Client: The target is a bacterial nucleotidyltransferase domain-containing protein.

Target sequence: MAIEEAAIENEVRRVFLDRAEALRGHRILMFGSRVSGTAGPLSDFDIGVDGAEPLDLGLFYEIEEALEQLPTLHRLDWVDLNRASRKVAESARREGRVLYEA

Starting nanobody, numbered sequentially: QVQLVESGGGSVQAGGSLRLSCAASGRTDSIVLAAWFRQAPGKERENVAVIDLNDDDTYYAESVKGRFTISRDNAKNTVYLQMNSLKPEDTAVYYCAALDPDYNYSYSLRNLQYWGQGTQVTVSS

This is the structural model for those sequences.
Amino acid sequence: MAIEEAAIENEVRRVFLDRAEALRGHRILMFGSRVSGTAGPLSDFDIGVDGAEPLDLGLFYEIEEALEQLPTLHRLDWVDLNRASRKVAESARREGRVLYEA
Amino acid sequence: QVQLVESGGGSVQAGGSLRLSCAASGRTDSIVLAAWFRQAPGKERENVAVIDLNDDDTYYAESVKGRFTISRDNAKNTVYLQMNSLKPEDTAVYYCAALDPDYNYSYSLRNLQYWGQGTQVTVSS
Repeated sequence: MAIEEAAIENEVRRVFLDRAEALRGHRILMFGSRVSGTAGPLSDFDIGVDGAEPLDLGLFYEIEEALEQLPTLHRLDWVDLNRASRKVAESARREGRVLYEA
Repeated sequence: QVQLVESGGGSVQAGGSLRLSCAASGRTDSIVLAAWFRQAPGKERENVAVIDLNDDDTYYAESVKGRFTISRDNAKNTVYLQMNSLKPEDTAVYYCAALDPDYNYSYSLRNLQYWGQGTQVTVSS
């Protein structure tokens, strides 16, 4: 579990590292069950982007496509915290773990 | 619940134009994103365009950039796809889709909640 989870997180981090200039002023959070400790082996990875503004839709969907191409059976849920519900965004910002910061 | 109905499809010669409409009815006040998809015979369904209904930000597939424009008329609960410079490769069934964040807080194109039944577009050479 932990070794496979870390490998997935590294692949996810590379997606953002490859786009560092476009992501300037934003940070990427891991949140949800993988951070709270309630995840099972098949649980989704919840990944959010946070910044002063939401990402342009073009960049957001480019990243979604890149995440979908990763070699994993897990679903990777990708969300812009500036577009999420207030409840989800506040929880992710408070409890989330920083995966990448540009 | 939300119902989506596409219209405006038809046959046109290459280089021509069509405007598709997607009329929404039901509990539409919670919808935050609309999109157009298409499916050609023997191919997977693919996203064509997206519009954020809160700020009108848009996204287009590379194959249609500069030729297609997504827009909306909020007063009519209708989203449009203006298709210009049509090519035979644009021949497909076109579907309207929409996102209600109460069922999914993600803007993922893999998880849109509402779909129309489609309208055929045929572009002849």

Consultant: The structures and outcomes here are computed rather than measured, so real binding may differ.

Client: What happens with D57E and L109H?

Consultant: In CDR2, Asp57 hydrogen-bonds to the backbone of target Leu57, near the like-charged target Asp56. In CDR3, Leu109 contacts target Tyr61 and Glu64. Predicted affinity holds level, so neither swap is kept. The pose shifts, with Glu57 preserving both the bond and the charge clash, while His109 finds no steady partner.

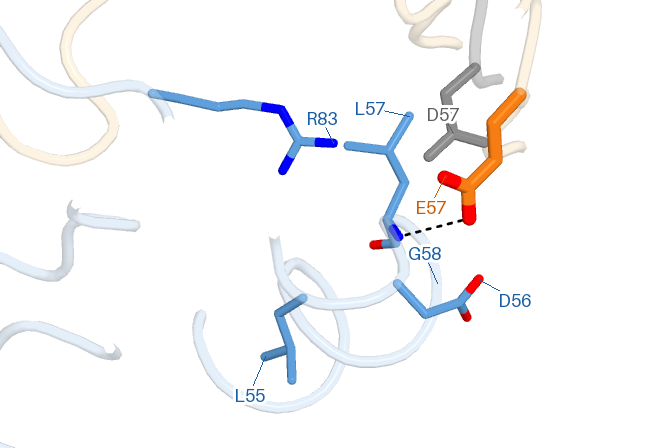
D57E near target Asp56, Leu57 and Gly58, with the old side chain gray, the new one orange and target residues blue. Here and below, any dashes link polar atoms that lie close in one sampled model; a bond that most other predictions lack is treated as absent in the text.

Client: And D52I with S108H?

Consultant: Asp52 forms a salt bridge with target Arg83, and Ser108 hydrogen-bonds to target Glu64. The pair is predicted to bind about as well and is set aside. Ile52 meets target Leu57, and His108 bonds to target Glu64, Asp77 and Trp78. The binder's Asp55 takes over the salt bridge, perhaps cushioning the loss.

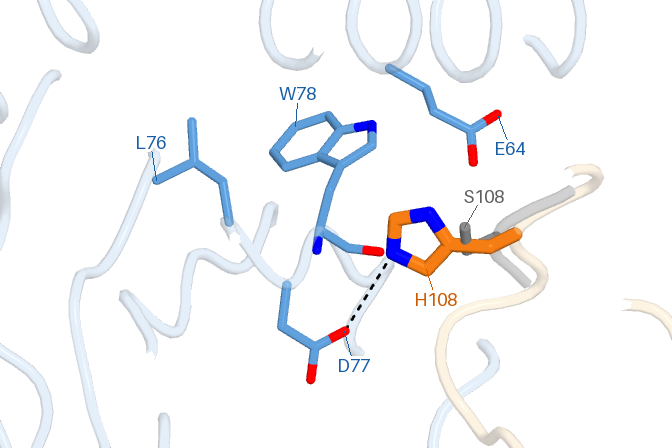
S108H with target Glu64, Asp77 and Trp78.

Client: What about T58N and Y107R?

Consultant: Thr58 grazes target Leu57, while Tyr107 lies against target Arg83 and bonds through its backbone to target Tyr61. The prediction hardly moves, and both are dropped. In a shifted pose, Asn58 remains peripheral and Arg107 only brushes target Trp78. The contacts don't explain why losing the tyrosine costs so little.

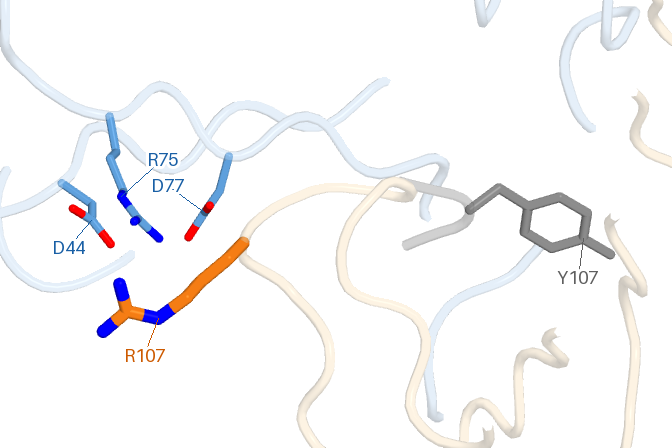
Y107R near target Asp44, Arg75 and Asp77, with the old binder overlaid on the new pose.

Client: How do V50W and S108N fare?

Consultant: Val50 rests against target Tyr61, and Ser108 bonds to target Glu64. This is a far poorer predicted binder, with no reliable placement on the target. Tryptophan may be too large for the valine's space, though either swap could be responsible.

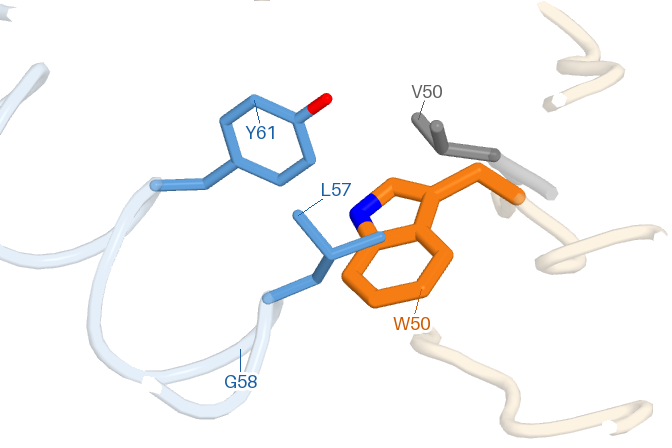
V50W with target Leu57, Gly58 and Tyr61.

Client: And V50M with L109G?

Consultant: Both original side chains touch target Tyr61. The modelled interaction is about as strong, so the starting design remains the running best. Met50 keeps that contact, and Gly109 bonds to the tyrosine through its backbone. Methionine's flexibility may let it fit where valine sat.

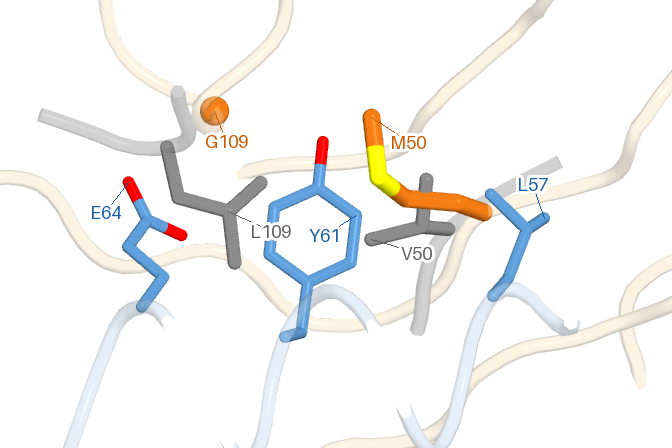
L109G and V50M with target Leu57, Tyr61 and Glu64.

Client: What does D57W do?

Consultant: It replaces the aspartate that bonds to target Leu57's backbone, beside target Asp56. The design is predicted to bind far worse and has no dependable pose. Since glutamate kept the bond and was tolerated, losing it or adding a bulky ring probably outweighs any relief from charge repulsion.

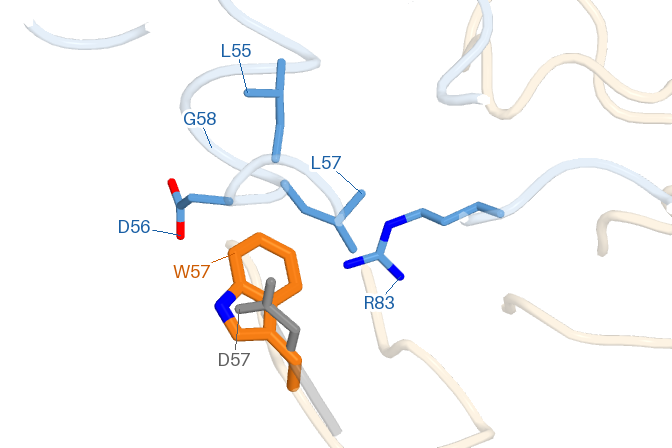
D57W with target Asp56, Leu57 and Gly58.

Client: What about Y59L?

Consultant: Tyr59, in CDR2, covers target Gly58 and Tyr61. The swap comes out even in the prediction and isn't kept. The pose moves, and Leu59 meets target Leu57 and Tyr61. Nonpolar contacts are traded elsewhere too, so gains and losses may cancel.

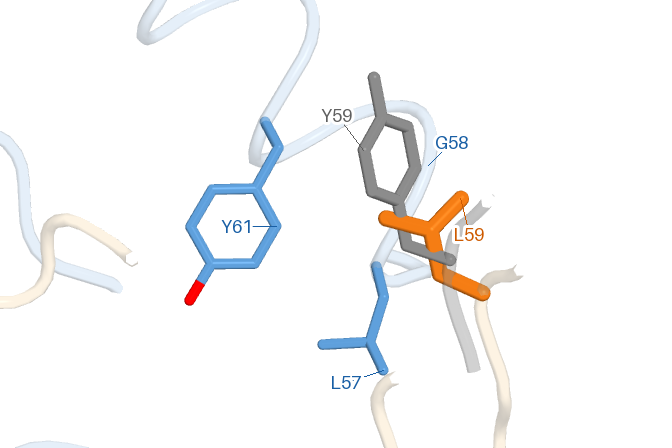
Y59L with target Leu57, Gly58 and Tyr61.

Client: And Y105D?

Consultant: Tyr105, in CDR3, leans on target Val79 and Val88. Predicted affinity stays much the same, so tyrosine remains. Asp105 hydrogen-bonds to target Ser85, which may offset the lost hydrophobic contact.

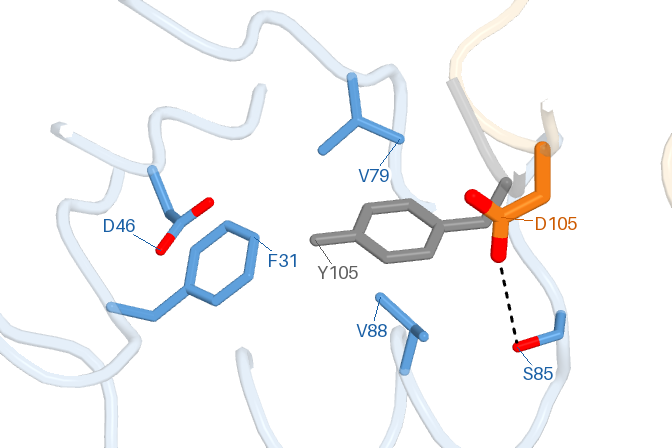
Y105D with target Val79, Ser85 and Val88.

Client: What follows from L33N and S106D?

Consultant: Leu33, in CDR1, skims target Tyr61, and Ser106 skims target Trp78 and Val79. The modelled interaction gets weaker, and both are discarded. Asn33 stays marginal, Asp106 lands near target Asp77, and the binder's Tyr107 loses its backbone bond. Repulsion between the aspartates is plausible, although neither swap is isolated.

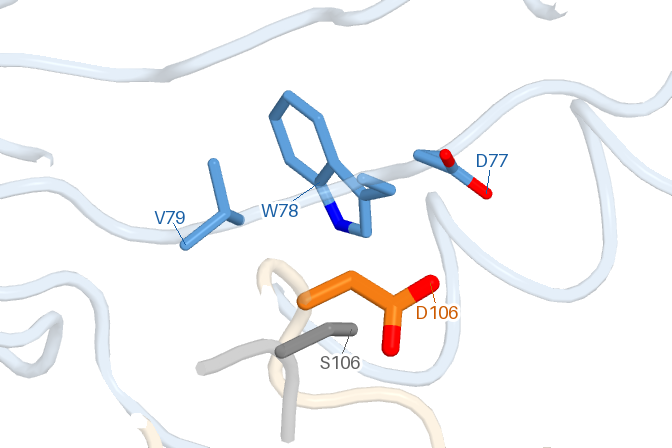
S106D with target Asp77, Trp78 and Val79.

Client: How about Y107I?

Consultant: Tyr107 contacts target Arg83, with that backbone bond to target Tyr61. The design comes out ahead in the prediction and becomes the running best. Ile107 keeps both contacts and adds target Phe60. The binder's Leu33 and Val50 now reach target Leu57, and its Pro101 reaches target Ala84. A compact hydrophobic side chain probably lets the surfaces settle closer.

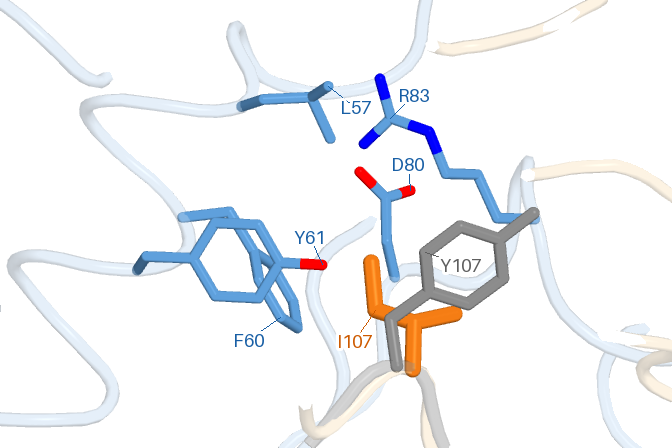
Y107I with target Phe60, Tyr61 and Arg83.

Client: What does Y105D do with Ile107 in place?

Consultant: Tyr105 now touches target Phe31, Asp77, Val79 and Val88, and hydrogen-bonds to target Asp46. Predicted affinity is essentially unchanged, and the swap isn't retained. Asp105 has no consistent partner, and the binder's Ser106 and Ile107 each lose a hydrogen bond. The contacts don't account for the even result.

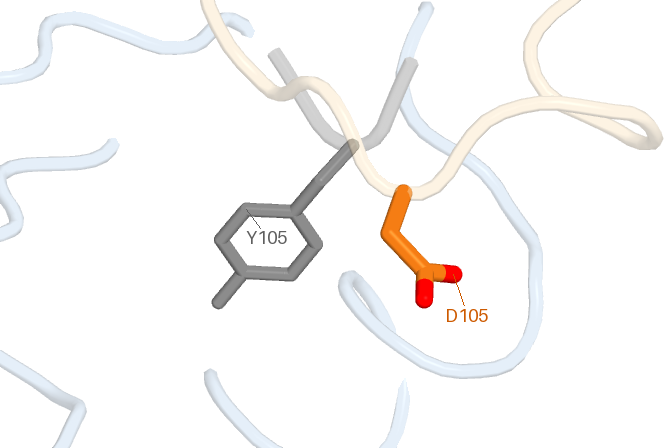
Y105D with the old binder overlaid on the new pose and no target residue close enough to draw.

Client: And Y105D together with D55T?

Consultant: Tyr105 has those same partners, and Asp55, in CDR2, brushes target Pro54. Together they give a better predicted binder, the new running best. Thr55 still only brushes the proline, and Asp105 lacks a steady contact. As Y105D alone was neutral, D55T seems to matter, alone or in combination. It may help to remove negative charge near target Asp56, but the contacts don't establish that.

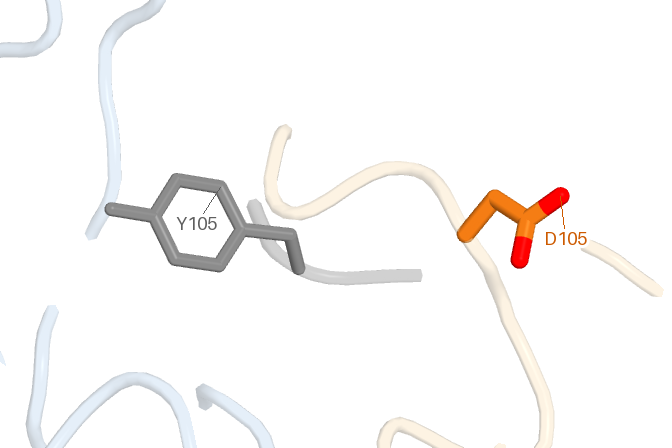
Y105D from the paired swap, with the old binder overlaid on the new pose and no target residue close enough to draw.

Client: What about N104S?

Consultant: Asn104, in CDR3, has no regular contact with the target. The design is predicted to bind similarly, so the running best stands. Ser104 makes no steady contact either, which probably explains it.

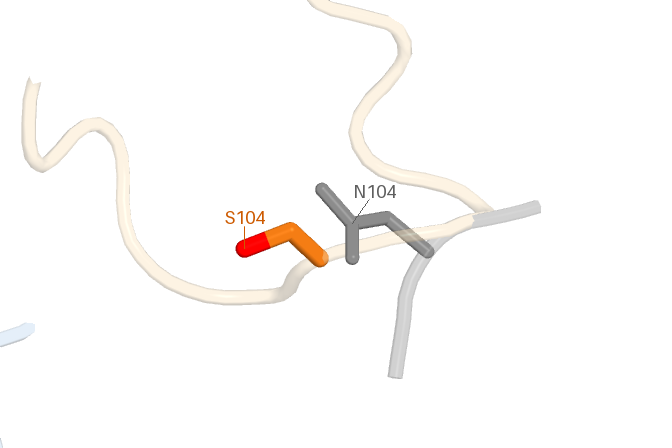
N104S, with no target residue close enough to draw.

Client: And D52F?

Consultant: Asp52 supplies the salt bridge to target Arg83. Predicted affinity is far lower, so aspartate stays. Phe52 meets target Leu57, the pose shifts, and the binder's Asp57 loses its hold on that leucine. Isoleucine was tolerated earlier, but it is smaller, came with His108, and had the binder's Asp55 to take over the bridge. Both bulk and the missing charge may hurt here.

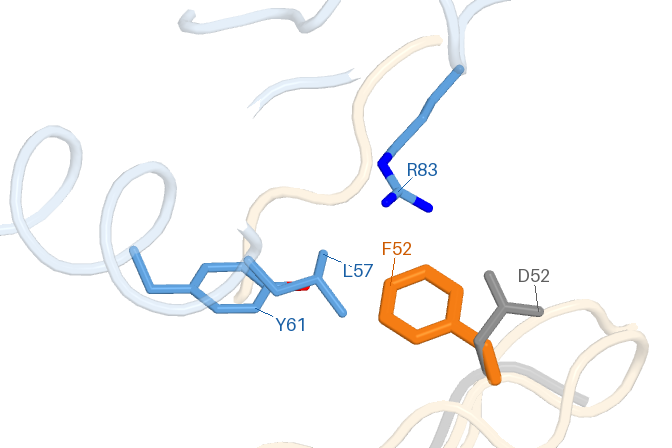
D52F near target Leu57, Tyr61 and Arg83, with the old binder overlaid on the new pose.

Client: How does S108T fare?

Consultant: Ser108 hydrogen-bonds to target Glu64. The swap comes out behind in the prediction and is dropped. Thr108 loses the bond, only grazing target Glu64 and Trp78. The larger histidine kept it, so threonine's branching seems a likelier cause than size.

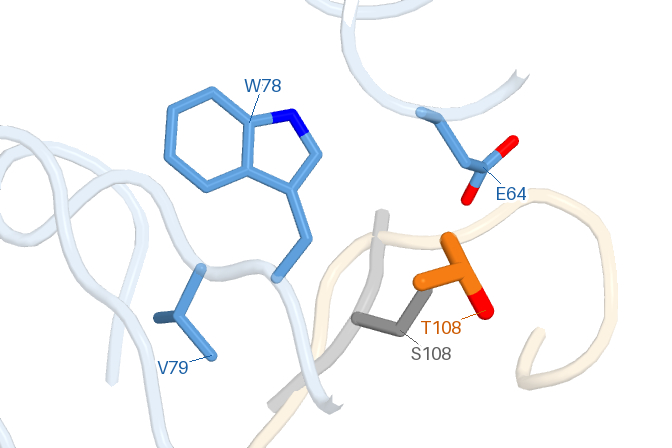
S108T with target Glu64, Trp78 and Val79.

Client: What about D56G with N104S?

Consultant: Neither the binder's Asp56 nor its Asn104 touches the target steadily. The modelled interaction gets stronger, making this the running best. Neither replacement gains a steady contact. N104S alone was neutral, which points to D56G or the combination. Glycine might ease the CDR2 turn or help by removing charge, but the contacts don't say.

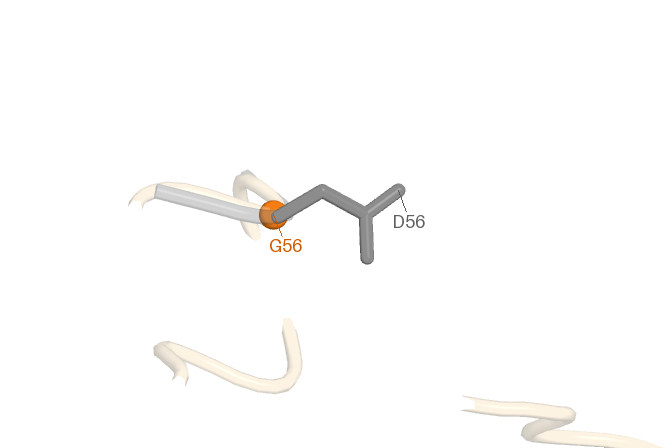
D56G, with no target residue close enough to draw.

Client: And D102A with Q113N?

Consultant: In CDR3, Asp102 lightly touches target Ser85, while Gln113 has no steady partner. The pair is predicted to bind worse and isn't kept. Neither new residue engages the target, and the binder's Asp105 loses contact with target Val79. The loop may be less well supported, though the two swaps can't be separated.

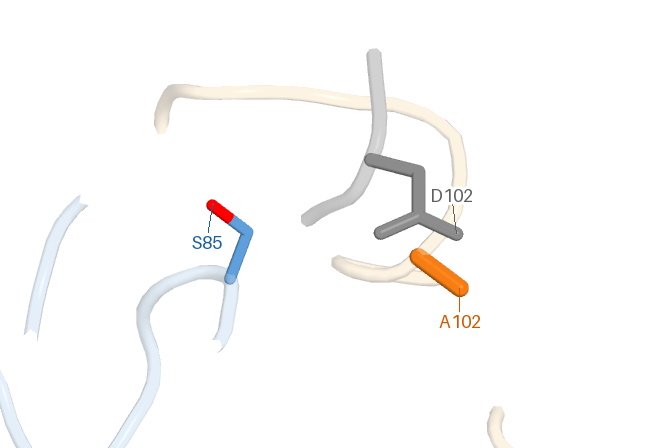
D102A with target Ser85.

Client: Which design is best overall?

Consultant: The one carrying D55T, D56G, N104S, Y105D and Y107I. It is a far better predicted binder than the start, with a confidently modelled interface.

Final sequence: QVQLVESGGGSVQAGGSLRLSCAASGRTDSIVLAAWFRQAPGKERENVAVIDLNTGDTYYAESVKGRFTISRDNAKNTVYLQMNSLKPEDTAVYYCAALDPDYSDSISLRNLQYWGQGTQVTVSS

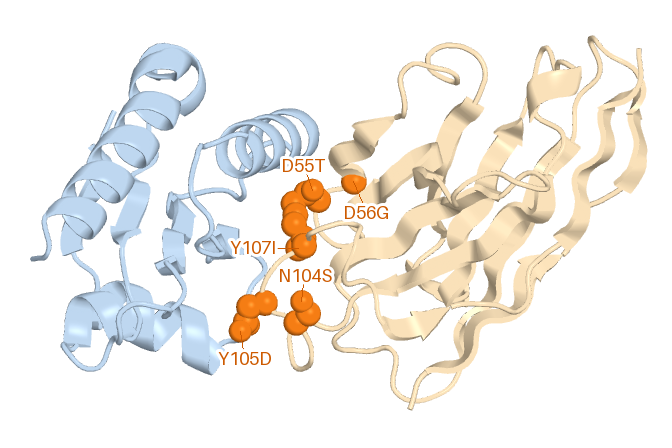
The final complex, with the target pale blue, the binder pale orange and side chains that differ from the start as orange spheres.

Client: What does this target want from a binder?

Consultant: The predictions favor nonpolar cover for target Leu57, Phe60 and Tyr61, supplied by the binder's Leu33, Val50, Tyr59, Ile107 and Leu109. Isoleucine at 107 is the clearest single gain, while 59 and 109 accept some change.

Around that patch, they favor polar partners: binder Asp52 for target Arg83, Asp57 for the backbone of target Leu57, Ser108 for target Glu64, and Arg110 for target Glu68. In the final model, binder Ser106 bonds to target Trp78's backbone, and Asp105 bonds to target Ser85 while touching target Val79 and Val88. Small, uncharged residues appear to suit binder positions 55 and 56.

They disfavor bulky aromatics at binder positions 52 and 57, and threonine at 108. Tryptophan at 50, an acid at 106 and alanine at 102 are also suspect, though each was tried only alongside another swap.